# Tuning an antibody Fv against a Burkholderia acetyltransferase

The target is a GCN5 family acetyltransferase from the Burkholderia cepacia complex.

Target sequence: MHFRSAVVSDLASIEELLRINGLPTEGVAEHMTNFVVAEELSAVVGCGGIEYYDNFALIRSVAVAEHARGSGLGKSIVSHLLTACRAHAVQSVCLLTTTAEEYFAGLGFVRVARHEVPPSLLASSQFQGVCPGSATAMLMAL

Starting Fv: VH: EVQLVQSGAEVKKPGESLRISCKGSGYNFAKSYTSWVRQMPGKGLEWMGRIYPEDNDINYSPSFQGHVTLSADKSISTAYLQWSSLKASDTAIYYCARRIAGQLRGLDSWGQGTLVTVSS VL: DIQMTQSPSSLSASVGDRVTITCRASQSIGAWLNWYQQKPGKAPKLLIYAARYLESGVPSRFSGRLSGTDFTLTISSLQPEDFATYYCQQFYPRTGTFGQGTKVEIK

A model of the two together, with the target as the first chain:
Amino acid sequence: MHFRSAVVSDLASIEELLRINGLPTEGVAEHMTNFVVAEELSAVVGCGGIEYYDNFALIRSVAVAEHARGSGLGKSIVSHLLTACRAHAVQSVCLLTTTAEEYFAGLGFVRVARHEVPPSLLASSQFQGVCPGSATAMLMAL
Amino acid sequence: EVQLVQSGAEVKKPGESLRISCKGSGYNFAKSYTSWVRQMPGKGLEWMGRIYPEDNDINYSPSFQGHVTLSADKSISTAYLQWSSLKASDTAIYYCARRIAGQLRGLDSWGQGTLVTVSS
Amino acid sequence: DIQMTQSPSSLSASVGDRVTITCRASQSIGAWLNWYQQKPGKAPKLLIYAARYLESGVPSRFSGRLSGTDFTLTISSLQPEDFATYYCQQFYPRTGTFGQGTKVEIK
């Protein structure tokens, strides 16, 4: 398993992985330089991305191929993204989830009311209708 | 400038009701948390609960749940702490303090405190 | 149930001393911890938020650190105005429990 920064040629693979996982693809191209991919035998089997807004970050598009699930790959992807956030001097990290609240709670994220979402993150398409209104906002202080 | 101004000291008897107030100015009161903090004579700080007035989102400390009521009036930027029946053990200084929502800030502005004395 | 154990409960120190105050959480709370200073007869004052960030106007001799579940407040060179009681506050967006406090007294 090899982790690396995403490059432009990864876009189609990332978007396909997201579609298979029922996740939005809007905004991926705009933020490609802040995506990480996990490779197995030259195939993208996992991804995750960051959108930066002032001293805050939104983690998005965390997905693992079905055959690679259950080995801690999702945790490794999130760990890489948090390391990048810390290097970027981010104060807190936010995400939206509909199905993985318990999973991210296990990683140190806390469910918050939508008004606890840092206002600068509201510029993300994720908050402007791309993610369902039922999605749970979660926050981690760094 | 951010200010929180609390109502004046109270002297009450056990069993009486009381409502004290905290008026915020210089910030968006409705979109900020207002917390209440108790300090009994010679003791430390105790977080009682907080309110987010915009959507009336209230949380209480388990120790205070059912013993006090928090409320707010957005039209006059005022938060309230209320007892329906005071006890002598409610003798303390009560502070209000605000926190900005959507940032990792603590209680960055505090009221001057309201002394409540409950004795027969 | 998350418990915060603040230590010491009091200490005596001289002007110029390095002072360290500790809060320990009973389980992981990430960086959800604040530090406050309270002088007699006054409201508390926020010093440090999210374990390590100085509030505006707080002198640089104050610093905060975290390591796992251990949080420290350090005053690198104690000044006359720093004799006060210090509180940590475990902060989750929906809760806000204070430690019992540490009184810093002149030696």

The site spans a short helix carrying His115 and Glu116, strand and loop residues around Val110 and Gln91, and the chain's end, Leu139 to Leu142. Antibody residues are marked heavy-chain or light-chain and numbered sequentially along each chain. Every structure and outcome here is a computed prediction, not a lab result. Each step mutates the parent, meaning the best design so far.

## The His115 helix and its flanks

Step 1 combines heavy-chain Tyr33→Val, Tyr52→Leu and Asp55→Glu. The first tyrosine hydrogen-bonds to and rests against target His115 and Glu116, the second lies against His115, and the aspartate hydrogen-bonds to His115. Calculations indicate that the set strongly disfavors complex formation. No reliable pose emerges, but losing both rings plausibly leaves the helix unsupported.

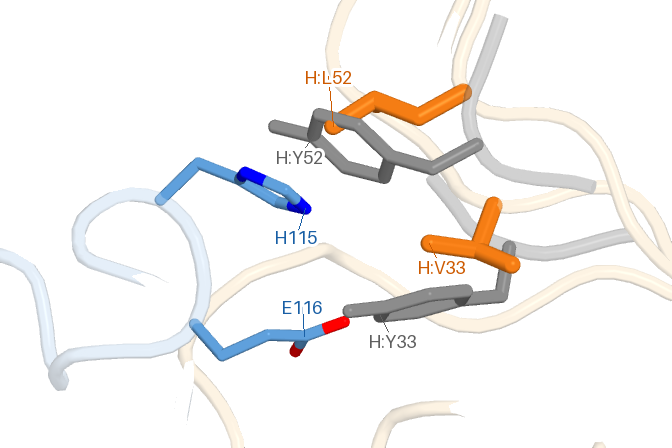
Heavy-chain Tyr33→Val and Tyr52→Leu near His115 and Glu116, with old side chains gray, new ones orange and target residues blue. Throughout, dashed lines are the polar contacts of just the one model drawn; only those that persist from model to model count as bonds in the text.

Step 2 pairs heavy-chain Tyr52→His, at the His115 contact, with light-chain Pro93→His, where proline touches target Val110, Val112 and Glu116. This binder is predicted to stick far worse than the parent. Its placement is uncertain, though a polar imidazole may suit the valines poorly.

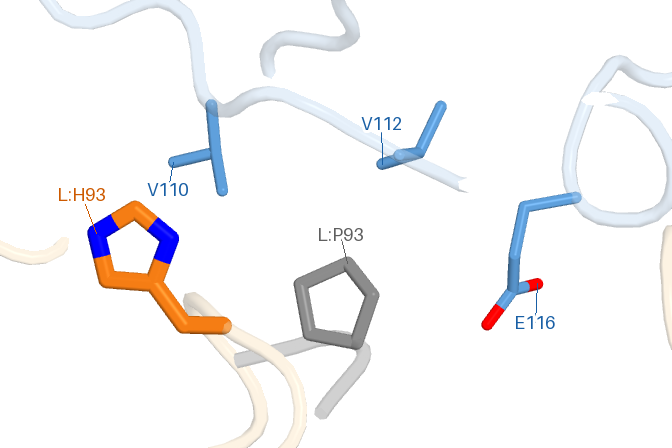
Light-chain Pro93→His, overlaid on the parent's pose, with target Val110, Val112 and Glu116.

Step 3 makes heavy-chain Asp57→Val and light-chain Tyr92→Trp. The aspartate grazes target Ala113 and His115, while the tyrosine leans on Val110. The pair likely makes a much looser binder. Without a trustworthy pose, the contacts cannot say why.

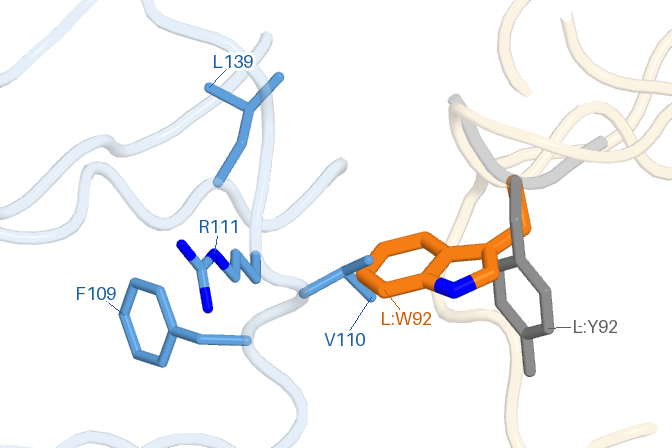
Light-chain Tyr92→Trp, overlaid on the parent's pose, with target Phe109, Val110, Arg111 and Leu139.

Step 4 brings together heavy-chain Asp55→Glu and light-chain Tyr53→Arg and Arg94→Glu. The aspartate bonds to target His115, the tyrosine touches Gln91, and the arginine has no lasting contact. With these mutations, the target is expected to be bound better, so all three carry forward.

Heavy-chain Glu55 keeps the hydrogen bond and also lies against His115. Light-chain Arg53 retains Gln91 and bonds to the Leu142 backbone, while light-chain Glu94 brushes Arg111, Val112 and Ala113. Longer polar reach may help, although the credit is shared.

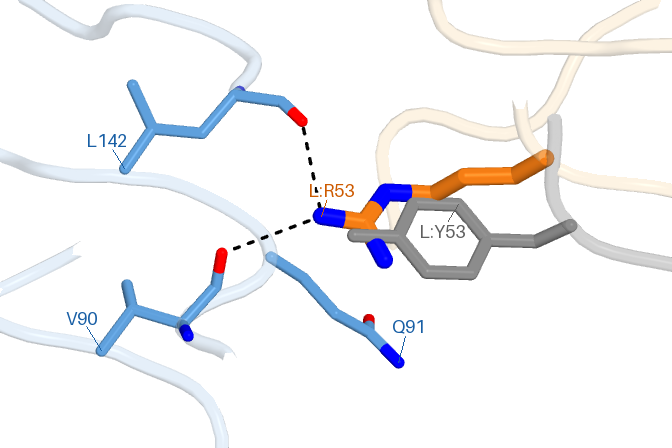
Light-chain Tyr53→Arg with target Val90, Gln91 and Leu142.

Step 5 tries heavy-chain Tyr52→His with light-chain Ala31→Val and Tyr92→Trp, at positions touching target His115, Ala141 and Val110, respectively. Calculations put complex formation far behind the parent's. The pose is unresolved, so crowding by the larger light-chain residues is only a guess.

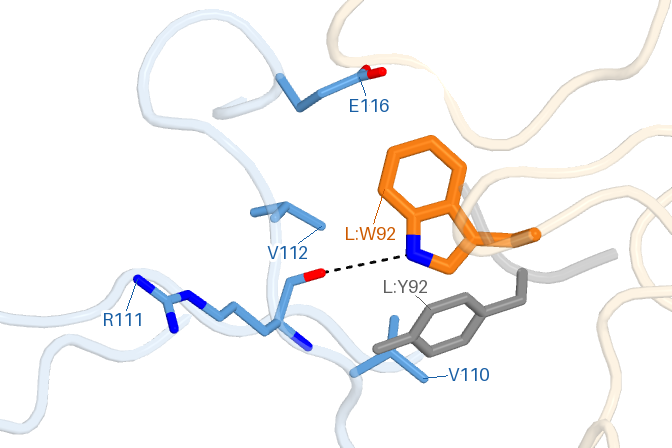
Light-chain Tyr92→Trp with target Val110, Arg111, Val112 and Glu116.

## The heavy chain around His115 and Glu116

Step 6 introduces heavy-chain Ser32→Asp and Arg99→Tyr. The serine makes no consistent contact, and the arginine forms a salt bridge with target Glu116. The variant is predicted to stick worse than the parent, and it has no dependable pose. Removing a positive charge while adding a negative one near Glu116 could be responsible.

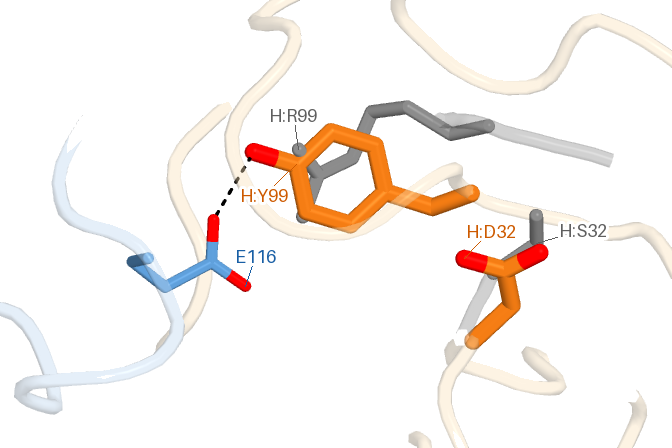
Heavy-chain Arg99→Tyr and Ser32→Asp with target Glu116.

Step 7 is heavy-chain Tyr52→Asn plus Glu55→Asn. Both old residues rest on target His115, and the glutamate also hydrogen-bonds to it. Much looser binding is the predicted result. The model cannot place the binder with confidence, perhaps because two short amides offer the histidine too little surface.

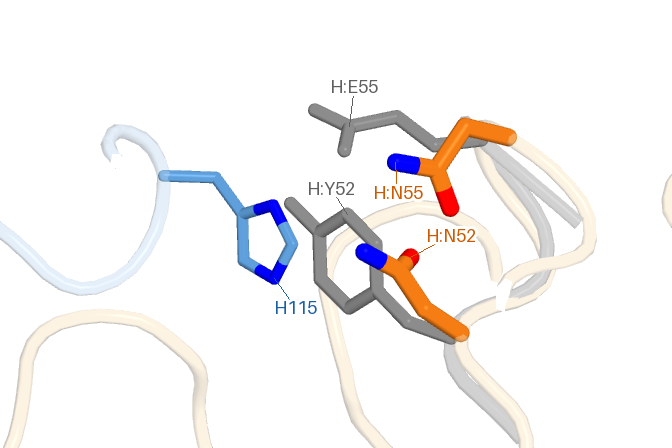
Heavy-chain Glu55→Asn and Tyr52→Asn, overlaid on the parent's pose, with target His115.

Step 8 makes heavy-chain Tyr33→His and Asp57→Tyr. The tyrosine bonds to both His115 and Glu116, whereas the aspartate only skims Ala113 and His115. Afterward, the target is expected to be bound far worse. No convincing pose is found, but histidine may be too short to replace the tyrosine hydroxyl.

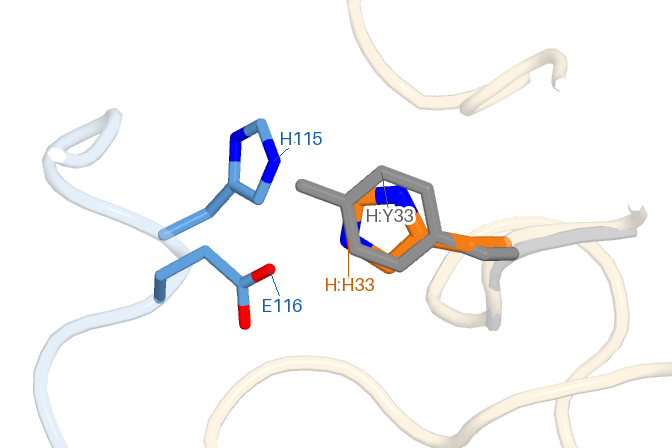
Heavy-chain Tyr33→His, overlaid on the parent's pose, with target His115 and Glu116.

## The Val110 patch and the chain's end

Step 9 couples heavy-chain Tyr52→Met, against target His115, with light-chain Tyr92→Trp, against Val110. Calculations indicate that this disfavors the complex. Both replacements keep their partners, and the hydrogen bond to His115 passes from heavy-chain Glu55 to heavy-chain Asp57. Such similar contacts do not explain the drop well.

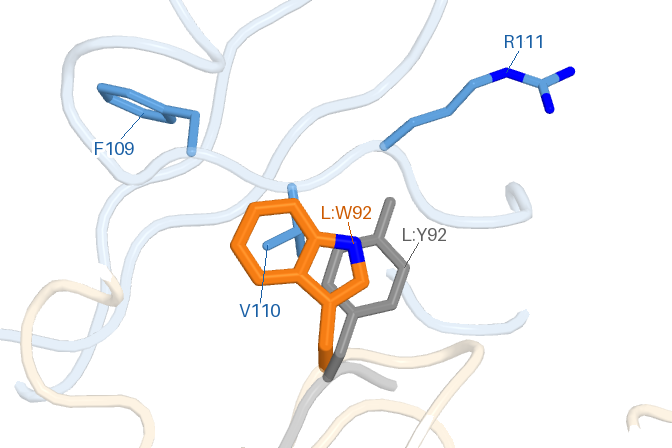
Light-chain Tyr92→Trp with target Phe109, Val110 and Arg111.

Step 10 tests heavy-chain Leu104→Pro and light-chain Arg53→Lys. The leucine sits against target Ser92, and the arginine touches Gln91 and bonds to the Leu142 backbone. This binder should stick less well than the parent, by prediction. Proline only grazes Gln91, Ser92 and Ala141, and lysine only grazes Val90, Gln91 and Leu142. Both seem to lack the necessary reach.

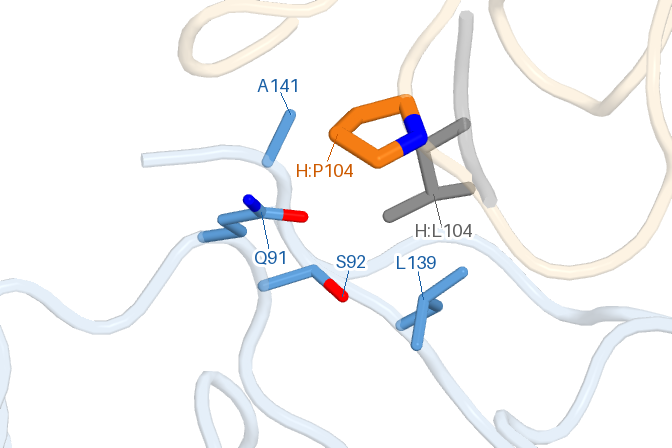
Heavy-chain Leu104→Pro with target Gln91, Ser92, Leu139 and Ala141.

Step 11 makes light-chain Gly30→Asn and Tyr92→Ile. The glycine has no regular partner, and the tyrosine rests on target Val110. The pair is predicted to give a tighter binder, which becomes the parent.

Asparagine hydrogen-bonds to the Gly108 backbone and lies against Met140, while isoleucine keeps the Val110 contact, so a ring appears unnecessary there. Light-chain Ala31 also gains a backbone-to-backbone hydrogen bond with Ala141. The loop may now sit more snugly along the target's last strand, though neither mutation is tested alone.

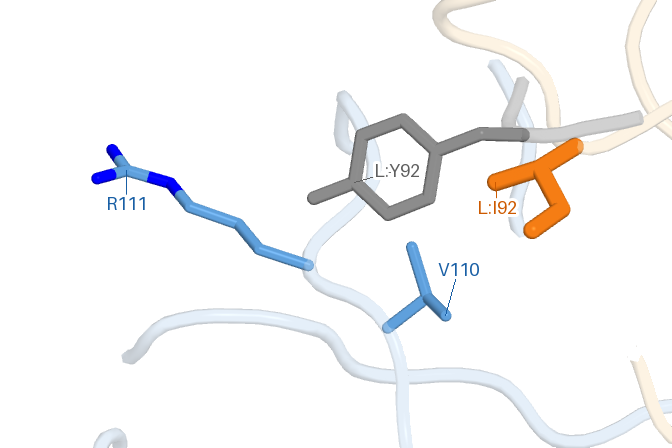
Light-chain Tyr92→Ile with target Val110 and Arg111.

Step 12 combines heavy-chain Tyr33→His and Asp57→Ser with light-chain Pro93→Ile. The tyrosine engages target His115 and Glu116, the aspartate brushes His115, and the proline touches Val112. Following these mutations, the target is expected to be bound worse. Histidine keeps only a hydrogen bond to Glu116, serine loses contact, and isoleucine touches Val112 and Glu116. The weakened hold on His115 is a plausible cause.

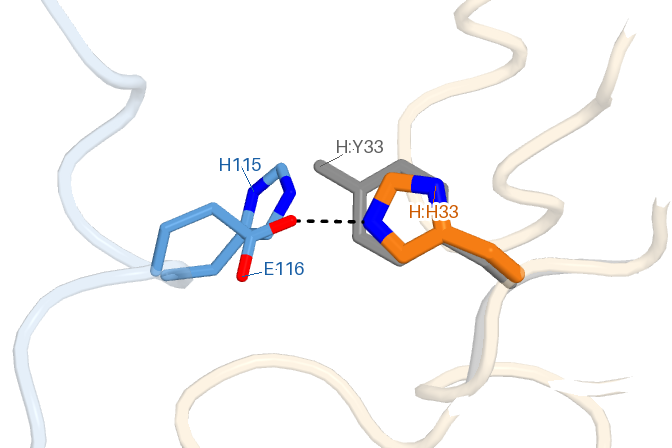
Heavy-chain Tyr33→His with target His115 and Glu116.

Step 13 makes light-chain Asn30→Ile and Arg52→Ser. These residues bond to the backbones of target Gly108 and Leu142, respectively, and the asparagine also touches Met140. Calculations show the complex strongly disfavored. Isoleucine merely rests on Gly108, serine makes no stable contact, and light-chain Ala31 loses its bond to Ala141. Exposed target backbone apparently needs polar partners that can reach it.

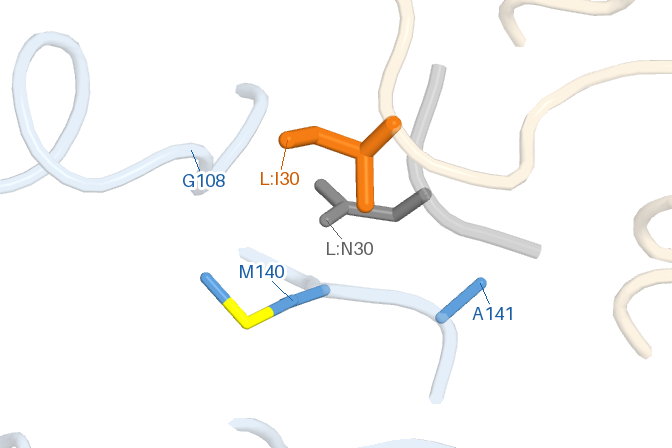
Light-chain Asn30→Ile with target Gly108, Met140 and Ala141.

## CDR-H3 and Glu116

Step 14 pairs heavy-chain Arg99→Tyr, at the salt bridge to target Glu116, with light-chain Arg52→Lys, at the bond to the Leu142 backbone. The binder bearing both is predicted to stick better and takes over as parent.

Lysine preserves its bond, and tyrosine both hydrogen-bonds to and lies against Glu116. Heavy-chain Ala101 now touches His115, while heavy-chain Leu104 gains Phe56 and a backbone hydrogen bond to Gln91, suggesting a better seated loop. The same tyrosine appears in step 6, so its companion mutation or the parent evidently matters.

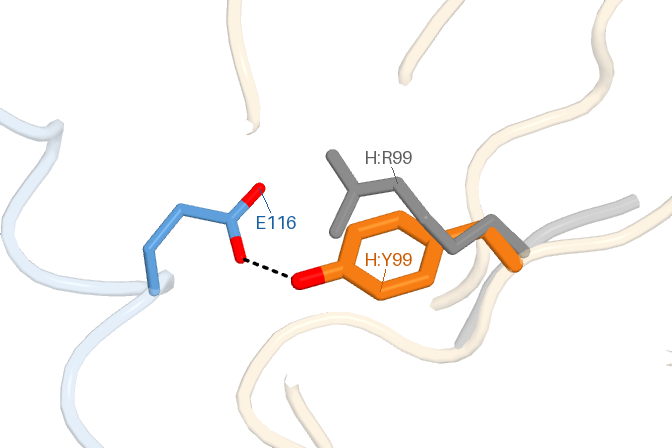
Heavy-chain Arg99→Tyr with target Glu116.

Step 15 makes heavy-chain Tyr33→Phe, Tyr52→Arg and Gly102→Ala. The first tyrosine bonds to target His115 and Glu116, the second touches His115, and the glycine backbone bonds to Glu116. The trio likely makes a far looser binder.

Phenylalanine keeps the packing but loses both hydrogen bonds, and heavy-chain Tyr99 lets go of Glu116. There are gains: the new arginine bonds to His115, alanine keeps the backbone bond and touches Pro118, and heavy-chain Arg50 forms a salt bridge with Glu116. These apparently cannot replace the tyrosine network.

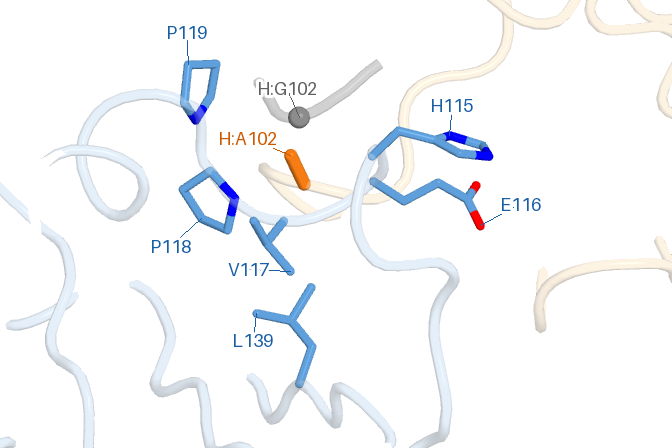
Heavy-chain Gly102→Ala with target His115, Glu116, Val117, Pro118, Pro119 and Leu139.

Step 16 makes heavy-chain Tyr99→Arg and Gly102→Lys, where both old residues hydrogen-bond to target Glu116. The target is then expected to be bound far worse. The salt bridge returns, and lysine keeps the backbone bond, reaches the His115 backbone and touches Glu116 and Pro119. However, heavy-chain Leu104 loses Phe56, Pro118 and its bond to Gln91, so the loop may be displaced.

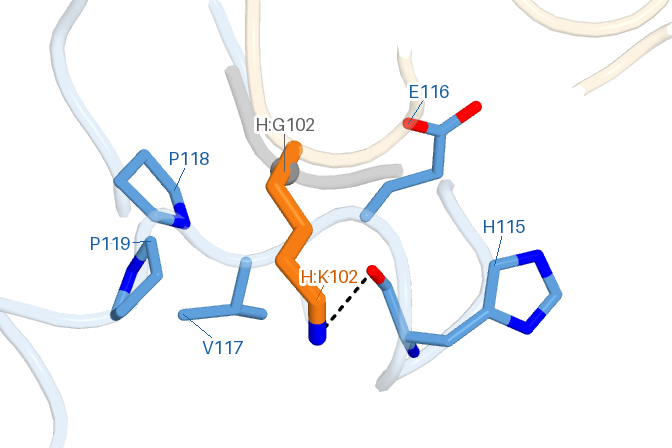
Heavy-chain Gly102→Lys with target His115, Glu116, Val117, Pro118 and Pro119.

## What the target wants

The best design comes from step 14 and is predicted to bind far better than the start, with a confidently modelled interface. It carries heavy-chain Asp55→Glu and Arg99→Tyr, and light-chain Gly30→Asn, Arg52→Lys, Tyr53→Arg, Tyr92→Ile and Arg94→Glu.

Final Fv: VH: EVQLVQSGAEVKKPGESLRISCKGSGYNFAKSYTSWVRQMPGKGLEWMGRIYPEENDINYSPSFQGHVTLSADKSISTAYLQWSSLKASDTAIYYCARYIAGQLRGLDSWGQGTLVTVSS VL: DIQMTQSPSSLSASVGDRVTITCRASQSINAWLNWYQQKPGKAPKLLIYAAKRLESGVPSRFSGRLSGTDFTLTISSLQPEDFATYYCQQFIPETGTFGQGTKVEIK

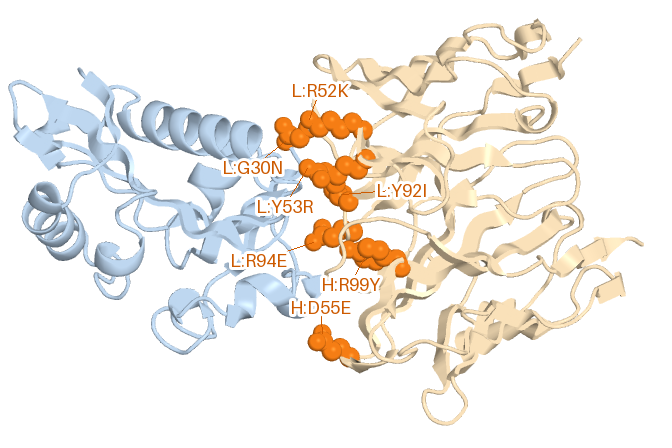
The whole final complex, with the target pale blue, the binder pale orange and side chains that differ from the start as orange spheres.

Around target His115 and Glu116, the predictions favor heavy-chain tyrosines at 33, 52 and 99, glutamate at 55 and glycine at 102. Heavy-chain Leu104 supplies hydrophobic contact with Phe56, Pro118 and Leu139.

Along the target's last strand and neighboring loops, they favor light-chain hydrogen-bond donors facing backbone: Asn30 for Gly108, Lys52 for Leu142, and Arg53, which ends up bonding to Ala89 and Val90. Light-chain Ala31, Trp32 and Pro93 provide close packing.

The predictions argue against replacing heavy-chain Tyr33 or Tyr52, enlarging heavy-chain Gly102, putting tryptophan at light-chain 92, or removing those donors. Since mutations always come in groups, these preferences are inferences. Added salt bridges to Glu116 do not make up for lost packing and hydrogen bonds in these models.